# A helical minibinder for a Streptobacillus PRD domain-containing protein

The target is a PRD domain-containing protein from Streptobacillus, and the sequence used here may represent one domain of it. Its binding site is largely helical, with some loop residues, and mixes hydrophobic side chains with polar and charged ones.

Target sequence: MENLKMRVDILKQAGVIDENISSNVLKVIDMFKDKYNISLNEENGSMLVTHLTMMLKRMRDGESINPLESEELEELKTFTVYENAKDIYSKIEESINQKIDENEHGFMMTHLVTLLGGN

The starting design is a 75-residue minibinder that meets this site with helices 1 and 3.

Starting binder sequence: SKKKTLKKLLKKAFFDELESKFEKAAKKSSSSSKKFKAAKLFKRLLSEFHENPDSISLDFLDELLFIIIIIIFFN

Folding the sequences together gives this model.
């Protein structure tokens, strides 16, 4: 957990993100522990935290990316943890007090399903 | 296996997410710049991933992603 918070601070000090994005990422890390008893660390959470950071930067900047392809999204839905990942997705939106853009949905869900062990 | 499929999907998500940013960086930067060199490295890794998705580990991508993001966005 400390190493992930250090990664976020490095991105802020390097000017990649601002204080608002940094604060929202830290809120999400804390939410995982507080709501789901999931302690994010370098092994399970570094790519998720980096993705979340870049997603928030894209959304702040008004940037769009091409969404995850429909075939890949359908494959993701076959995982038993997919519904649990959807719940966490909603809690992330609550934590950052904003909706995640539709074109970001599949990428974030990929990270969440991966975190939950792909069951 | 489903775990191997998830790792491939995560690697693909990494490349798709950043492809546009790295393409823009390559076009805007001189060929000798760190940004141009980082963009070329990204393109090579993308080619390697397409050839053999298992040739690139998630741990390697994670470490590289962090460094490359700093290079691309640092002023």
């Amino acid at each position: 957990m400390e190493n992930l918070k250090m990664r976020v601070d490095i991105l802020k000090q390097a000017g990649v993100i601002d204080e608002n994005i940094s604060s929202n990422v830290l809120k999400v890390i804390d939410m995982f522990k507080d709501k789901y008893n999931i302690s994010l660390n370098e092994e399970n959470g570094s790519m998720l935290v980096t993705h979340l950071t870049m997603m928030l930067k894209r959304m702040r900047d008004g940037e769009s990316i091409n969404p995850l392809e429909s075939e890949e999204l359908e494959e993701l839905k076959t995982f038993t943890v997919y519904e649990n990942a959807k719940d966490i997705y909603s809690k992330i939106e609550e934590s950052i007090n904003q909706k995640i853009d539709e074109n970001e949905h599949g990428f974030m869900m990929t990270h969440l399903v991966t975190l939950l062990g792909g069951n | 296996s489903k775990k191997k499929t998830l790792k491939k999907l995560l690697k693909k998500a990494f490349f798709d997410e950043l492809e546009s940013k790295f393409e823009k960086a390559a076009k805007k930067s001189s060929s000798s710049s760190k940004k141009f060199k980082a963009a070329k490295l990204f393109k090579r890794l993308l080619s390697e991933f397409h050839e053999n998705p298992d040739s690139i580990s998630l741990d390697f991508l994670d470490e590289l992603l962090f460094i490359i993001i700093i290079i691309i966005f640092f002023n």

All structures and effects are computed, with outcomes drawn from interface scores rather than experiments. Each step makes one or more substitutions in the binder, always starting from the best design so far and being compared with it.

## Helix 1 beside the target's Arg58

Step 1 makes Lys21Glu in helix 1, and the result is expected to be a much stronger binder. Lys21 forms a salt bridge with the target's Glu63, whereas Glu21 pairs with the target's Arg58. That arginine also pairs with the binder's Glu17, and giving it a second acidic partner apparently outweighs the repulsion from nearby Glu63. Binder residues Thr5, Leu6 and Ala13 gain packing as well. Glu21 is carried forward.

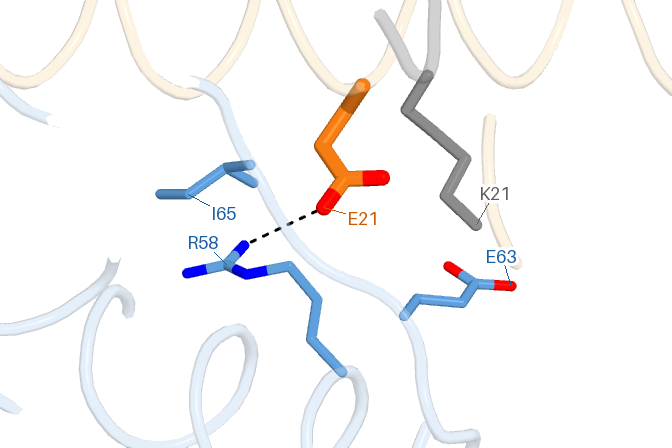
Lys21Glu beside target residues Arg58, Glu63 and Ile65, with the old side chain gray, the new one orange and the target's residues blue. Each close-up shows one of several predicted models, with close polar atoms joined by dashes; the text follows the consensus of the predictions, so the two can differ.

Step 2 combines Glu17Arg and Leu18Val in helix 1 with Phe73Tyr in helix 3, and ranks far lower. The model cannot place this binder reliably, so only the old contacts offer clues. Glu17 hydrogen-bonds to the target's His51 besides pairing with Arg58, which an arginine would probably repel. The charge reversal is a plausible cause, though it is not isolated. None of the three is kept.

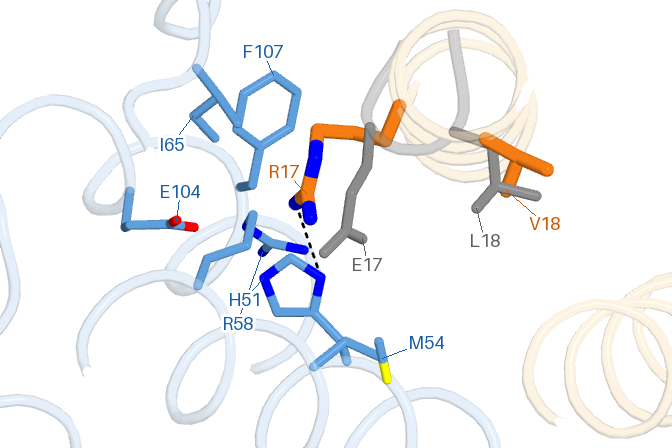
Glu17Arg and Leu18Val near the target's His51, Met54, Arg58 and Ile65.

## Hydrogen bonds from helices 3 and 1

In step 3, Asp62Leu in helix 3 is predicted to be very harmful. Aspartate hydrogen-bonds to the target's Ser46 and rests against its Met47. Leucine touches both, along with the target's Thr50, but its side chain cannot hydrogen-bond. The added packing seems a poor exchange for the polar contact, and Asp62 stays.

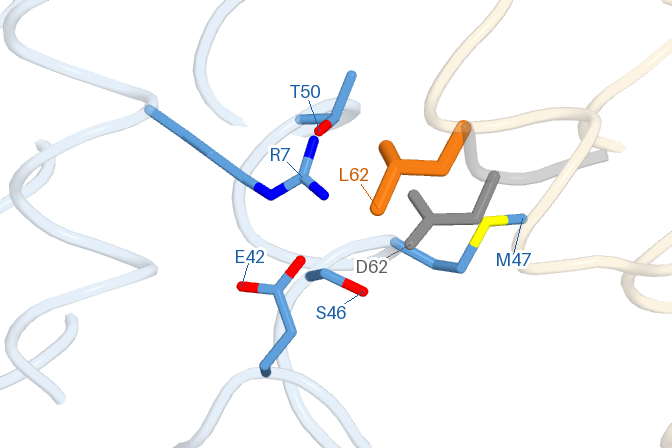
Asp62Leu with the target's Arg7, Ser46, Met47 and Thr50.

Step 4 pairs Lys12Val with Ser20Tyr, both in helix 1, and is superior by the score. Val12 still touches the target's Glu72 but gives up the salt bridge. Ser20 contacts the target's Ile65 and hydrogen-bonds to its Asn66; the larger tyrosine keeps Ile65, lies against the target's Arg58 and hydrogen-bonds to its Glu63 instead. A ring tipped with a hydroxyl plausibly suits this mixed surface, but neither substitution is tested alone. Both join the best design so far.

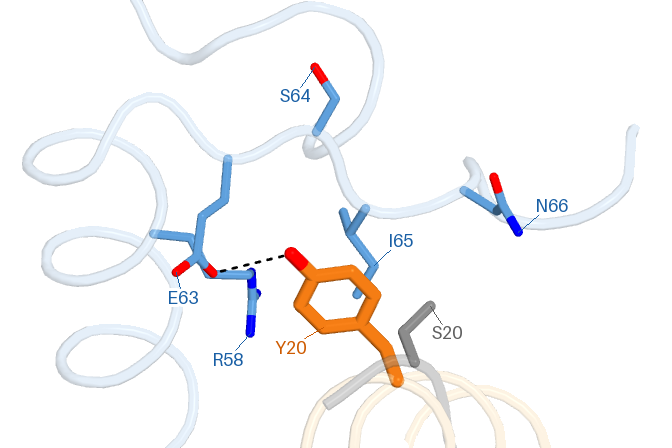
Ser20Tyr among the target's Arg58, Glu63, Ile65 and Asn66.

## The early turns of helices 1 and 3

Step 5 introduces Lys2Arg, Leu10Ile and Asp16Val along helix 1, which together are expected to reduce affinity. Arg2 gains hydrogen bonds to the target's Thr78, and Val16 keeps aspartate's contact with the target's Phe107. However, Ile10 lacks leucine's contact with the target's Thr114, and the binder's Ala13 and Leu18 also lose packing. These losses may outweigh the new bonds. The set is dropped.

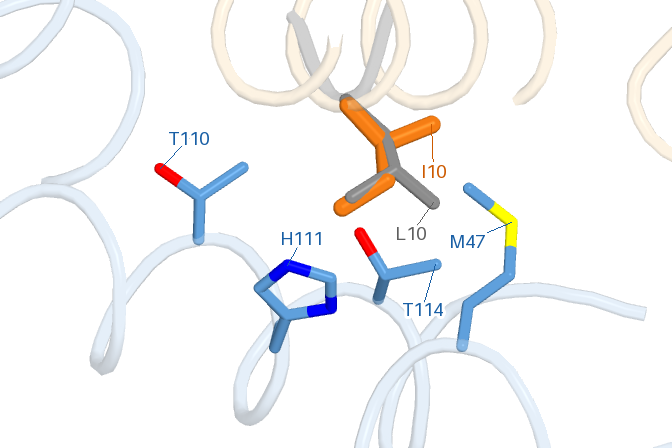
Leu10Ile facing the target's Met47, Thr110, His111 and Thr114.

With Leu9Phe and Asp62Ile, step 6 is far inferior by the score and is discarded. No dependable binding arrangement emerges. Leu9 normally sits against the target's Glu72, Glu75 and Leu76, where a ring may fit badly, while isoleucine cannot supply Asp62's hydrogen bond. Either change could be responsible.

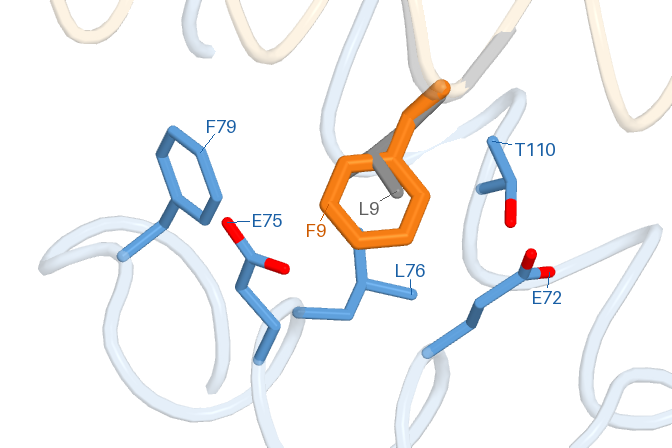
Leu9Phe beside the target's Glu72, Glu75, Leu76 and Phe79.

Step 7, Asp59Glu in helix 3, ranks far lower. The side chain keeps its charge and grows by one methylene group. Neither version touches the target consistently, so the contacts do not explain the result. Asp59 is retained.

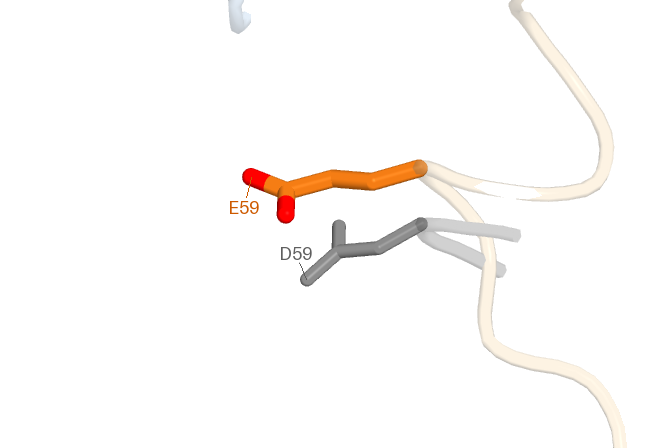
Asp59Glu, with no target residue near enough to draw.

Step 8 makes Leu9Tyr, giving what is expected to be a much weaker binder. Of leucine's target partners, tyrosine keeps Glu75 but loses Glu72 and Leu76. The binder's Val12, Leu18 and Leu65 lose packing too. Together with step 6, this suggests that a flat, bulky ring fits here less well than a branched aliphatic chain. Leu9 stays.

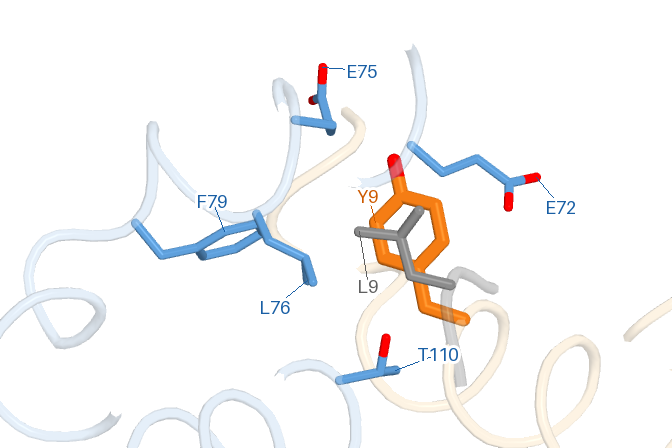
Leu9Tyr with the target's Glu72, Glu75, Leu76 and Phe79.

## Helix 1 along the target's Phe107 and Glu72

In step 9, Thr5Arg with Ala13Leu is predicted to be strongly harmful. Arg5 exchanges threonine's packing against the target's Glu75 and Phe79 for a salt bridge to Glu75. Leu13 keeps alanine's target partners, Phe107 and Thr110, and adds Leu68. Meanwhile the binder's Leu9 and Leu10 lose some established contacts, so the larger side chains may unseat the helix between them. Neither is kept.

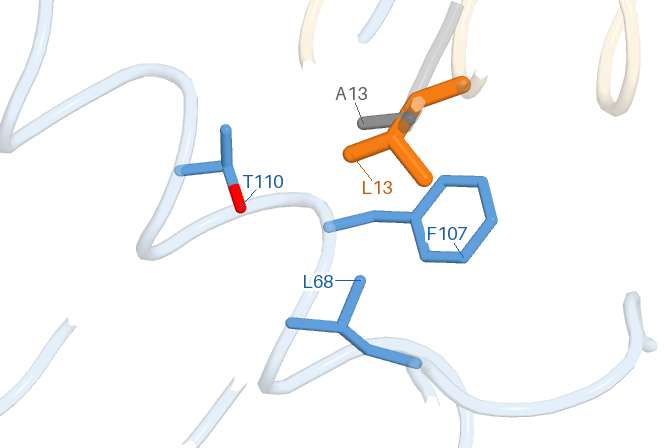
Ala13Leu against the target's Leu68, Phe107 and Thr110.

Step 10 brings Lys3Ser and Asp16Arg, and the design ranks far lower. Serine loses only a glancing contact with the target's Gly117. Arg16 remains against the target's Phe107 and adds salt bridges to its Glu69 and Glu72. Yet the binder's Val12, Leu65 and Ile69 lose packing, and its Asp62 approaches the target's like-charged Glu42 while pairing with Arg7. Local gains may thus carry costs across the interface. The pair is rejected.

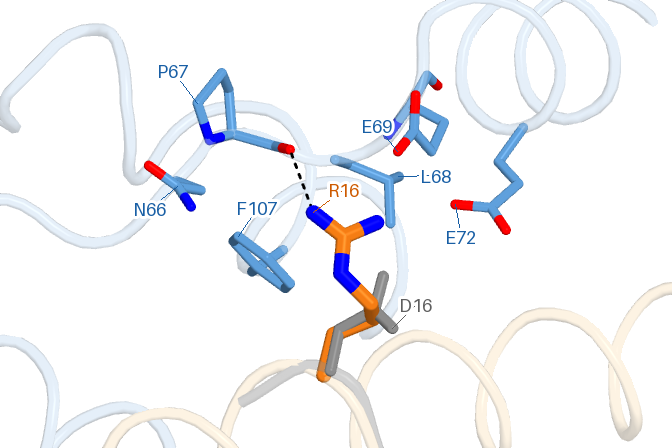
Asp16Arg near the target's Leu68, Glu69, Glu72 and Phe107.

Val12Met, in step 11, is expected to reduce affinity. Both side chains touch the target's Glu72, so methionine's length brings no new partner. The binder's Asp16 now lies close to that same glutamate, and their repulsion may contribute. Val12 remains.

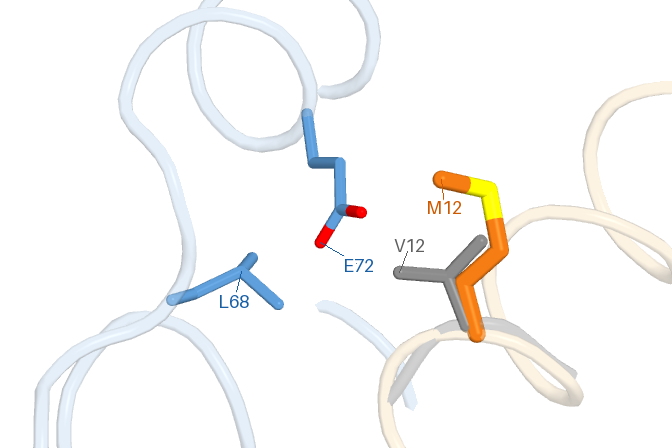
Val12Met beside the target's Leu68 and Glu72.

Step 12 joins Ala13Gly to Leu18Tyr and is inferior by the score. Tyr18 preserves leucine's contact with the target's Met54. Glycine only grazes the target's Phe107 and Thr110, where alanine packs, and it generally destabilizes helices. That could explain the decline, despite new salt bridges from the binder's Lys8, although Tyr18 may share the blame. Both are dropped.

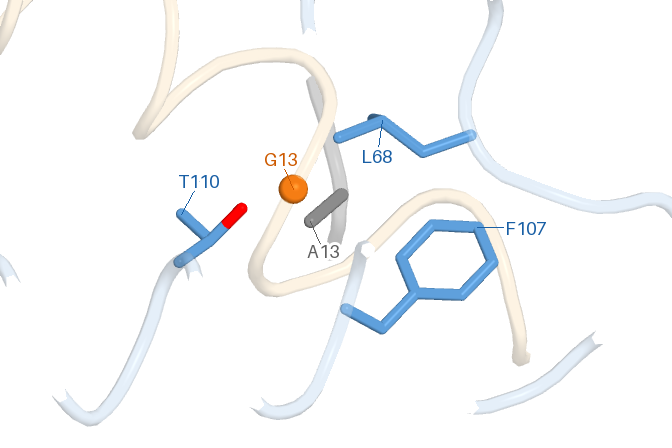
Ala13Gly with the target's Leu68, Phe107 and Thr110.

## Helix 3 and the adjoining face of helix 1

Step 13 makes Leu18Phe and Phe73Ile, which are expected to reduce affinity sharply. Ile73 keeps phenylalanine's target partners, Val16, Met54 and Lys57. Phe18, however, loses leucine's contact with Met54, and the binder's Glu17 loses its own. Poorer coverage of this methionine is one possible cause, as is the approach of the binder's Lys24 to the target's Lys57. The best design so far is unchanged.

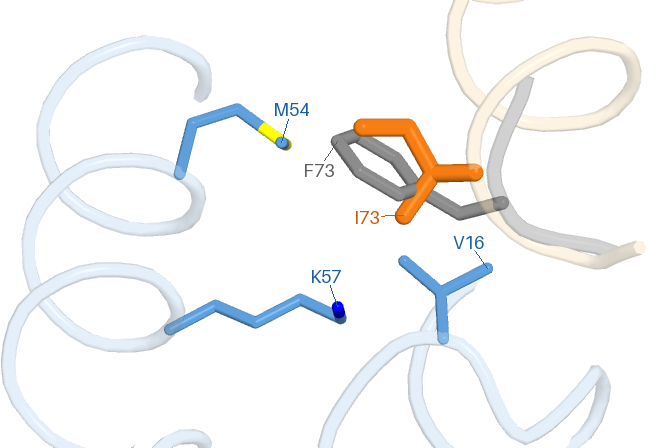
Phe73Ile against the target's Val16, Met54 and Lys57.

Step 14 combines Ala13Val, Phe66Leu and Ile69Val, and is expected to enhance affinity. Val13 presents more hydrophobic surface to the same target residues, Phe107 and Thr110. In helix 3, Leu66 keeps the target's Arg7 and Leu11 but releases Ile10, while Val69 keeps the target's Met54 but releases Thr50. The binder's Ile70 now reaches the target's Ala14, suggesting that smaller side chains let this helix settle differently. The credit cannot be divided, and all three are carried forward.

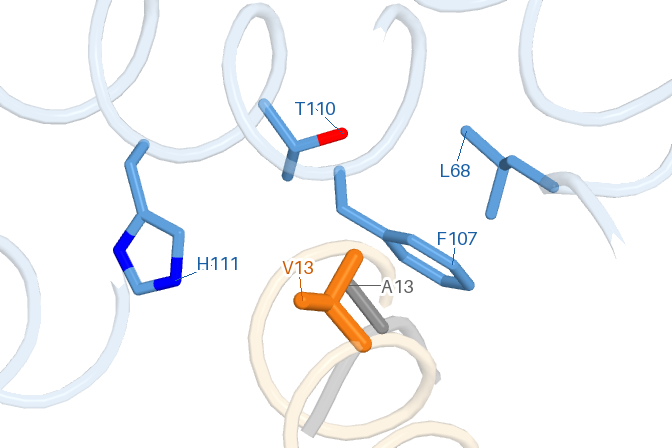
Ala13Val among the target's Leu68, Phe107, Thr110 and His111.

Step 15 repeats Asp62Leu in this new background, where it ranks far lower. Leucine again lies against the target's Ser46, Met47 and Thr50 without aspartate's hydrogen bond, and the binder's Glu17, Leu18 and Leu65 lose packing. The same result in two backgrounds strengthens the case for a polar contact here, and Asp62 is kept.

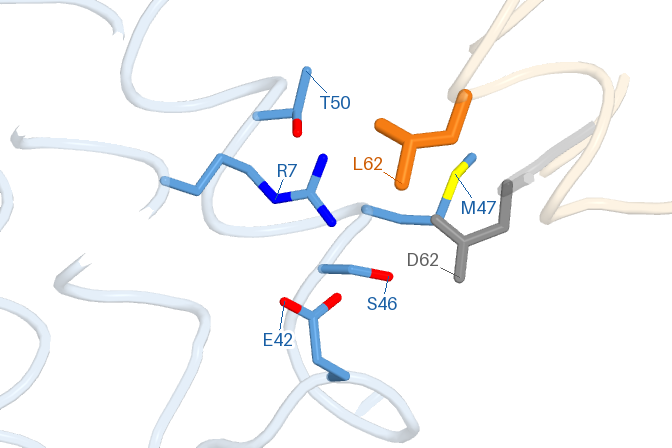
Asp62Leu beside the target's Glu42, Ser46, Met47 and Thr50.

The design in step 16, with Val12Lys, Asp16Met and Leu58Pro, is expected to be a much weaker binder. Lys12 recovers its salt bridge to the target's Glu72, and Met16 adds contact with the target's Leu68. Pro58, however, loses leucine's packing against the target's Met47. The binder shifts, its Asp62 and Leu65 also leave Met47, and the hydrogen bond to the target's Ser46 breaks. Proline's constrained backbone may be disturbing helix 3. The set is discarded.

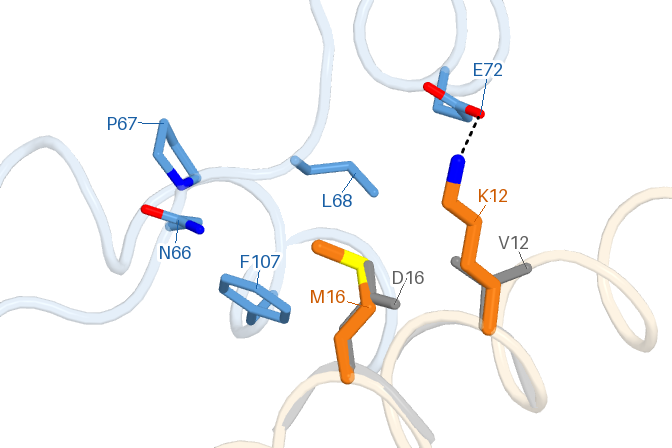
Asp16Met and Val12Lys near the target's Leu68, Glu72 and Phe107.

## Helix 2 and the contact with the target's Phe107

Step 17, Phe49Tyr in helix 2, is predicted to be harmful. Neither ring makes lasting contact with the target, and the only contact gained is between the binder's Thr5 and the target's Phe79. The cost of the added hydroxyl is therefore unexplained, and Phe49 stays.

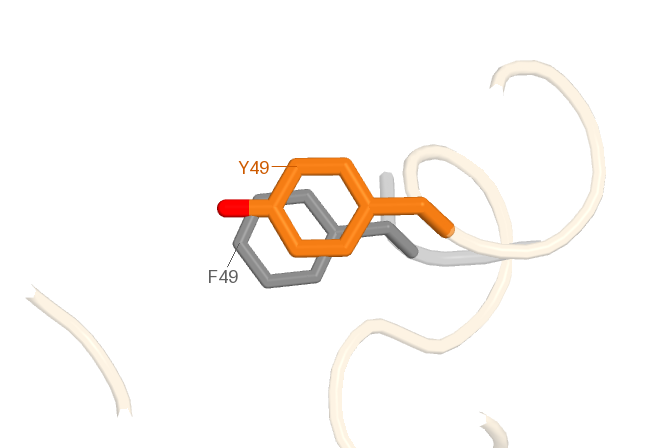
Phe49Tyr, with no target residue close enough to show.

Step 18 makes Asp16Met alone, which is predicted to be harmless, ranking about the same. Methionine keeps aspartate's contact with the target's Phe107 and adds its Leu68 without evident benefit, so Asp16 is retained. The decline in step 16 therefore probably involves Leu58Pro or Val12Lys.

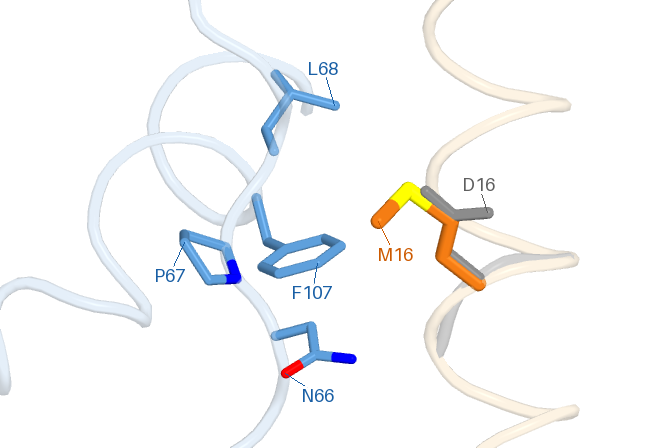
Asp16Met with the target's Asn66, Pro67, Leu68 and Phe107.

## The whole interface

The best design overall comes from step 14 and carries Lys12Val, Ala13Val, Ser20Tyr, Lys21Glu, Phe66Leu and Ile69Val. It ranks far higher than the starting design, and its interface is predicted with confidence.

Final binder sequence: SKKKTLKKLLKVVFFDELEYEFEKAAKKSSSSSKKFKAAKLFKRLLSEFHENPDSISLDFLDELLLIIVIIIFFN

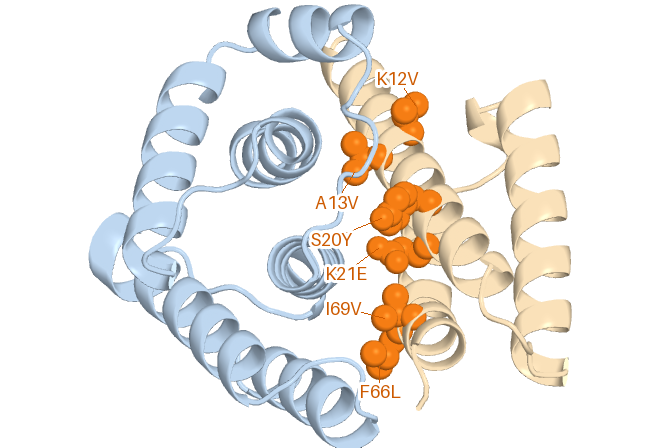
The final complex, with the target pale blue, the binder pale orange and the side chains that differ from the start as orange spheres.

The predictions favor two helices with mainly aliphatic side chains of moderate size at their hydrophobic contacts. On binder helix 1, Leu6, Leu9, Leu10 and Val13 cover the target surface that includes Leu76, Phe79, Phe107, Thr110 and Thr114. On binder helix 3, Leu58 and Leu65 meet the target's Met47, while Leu66, Val69, Ile70 and Phe73 extend over its Leu11, Ala14, Val16 and Met54. The binder's Leu18 also covers Met54.

Among polar contacts, the predictions favor glutamates at binder positions 17 and 21 beside the target's Arg58, tyrosine at 20 reaching its Glu63, and aspartate at 62 for its Ser46. Single substitutions directly support Glu21 and Asp62, and show that position 16 accepts either aspartate or methionine.

The clearest things to avoid, by these predictions, are leucine at binder position 62, tyrosine at 9, lysine at 21 and methionine at 12, along with the unexplained Asp59Glu and Phe49Tyr. Combined substitutions cast less certain doubt on arginine at 16 or 17, glycine or leucine at 13, aromatic rings at 18 and proline at 58. An added salt bridge is generally not favored when it comes at the expense of hydrophobic packing along the two helices.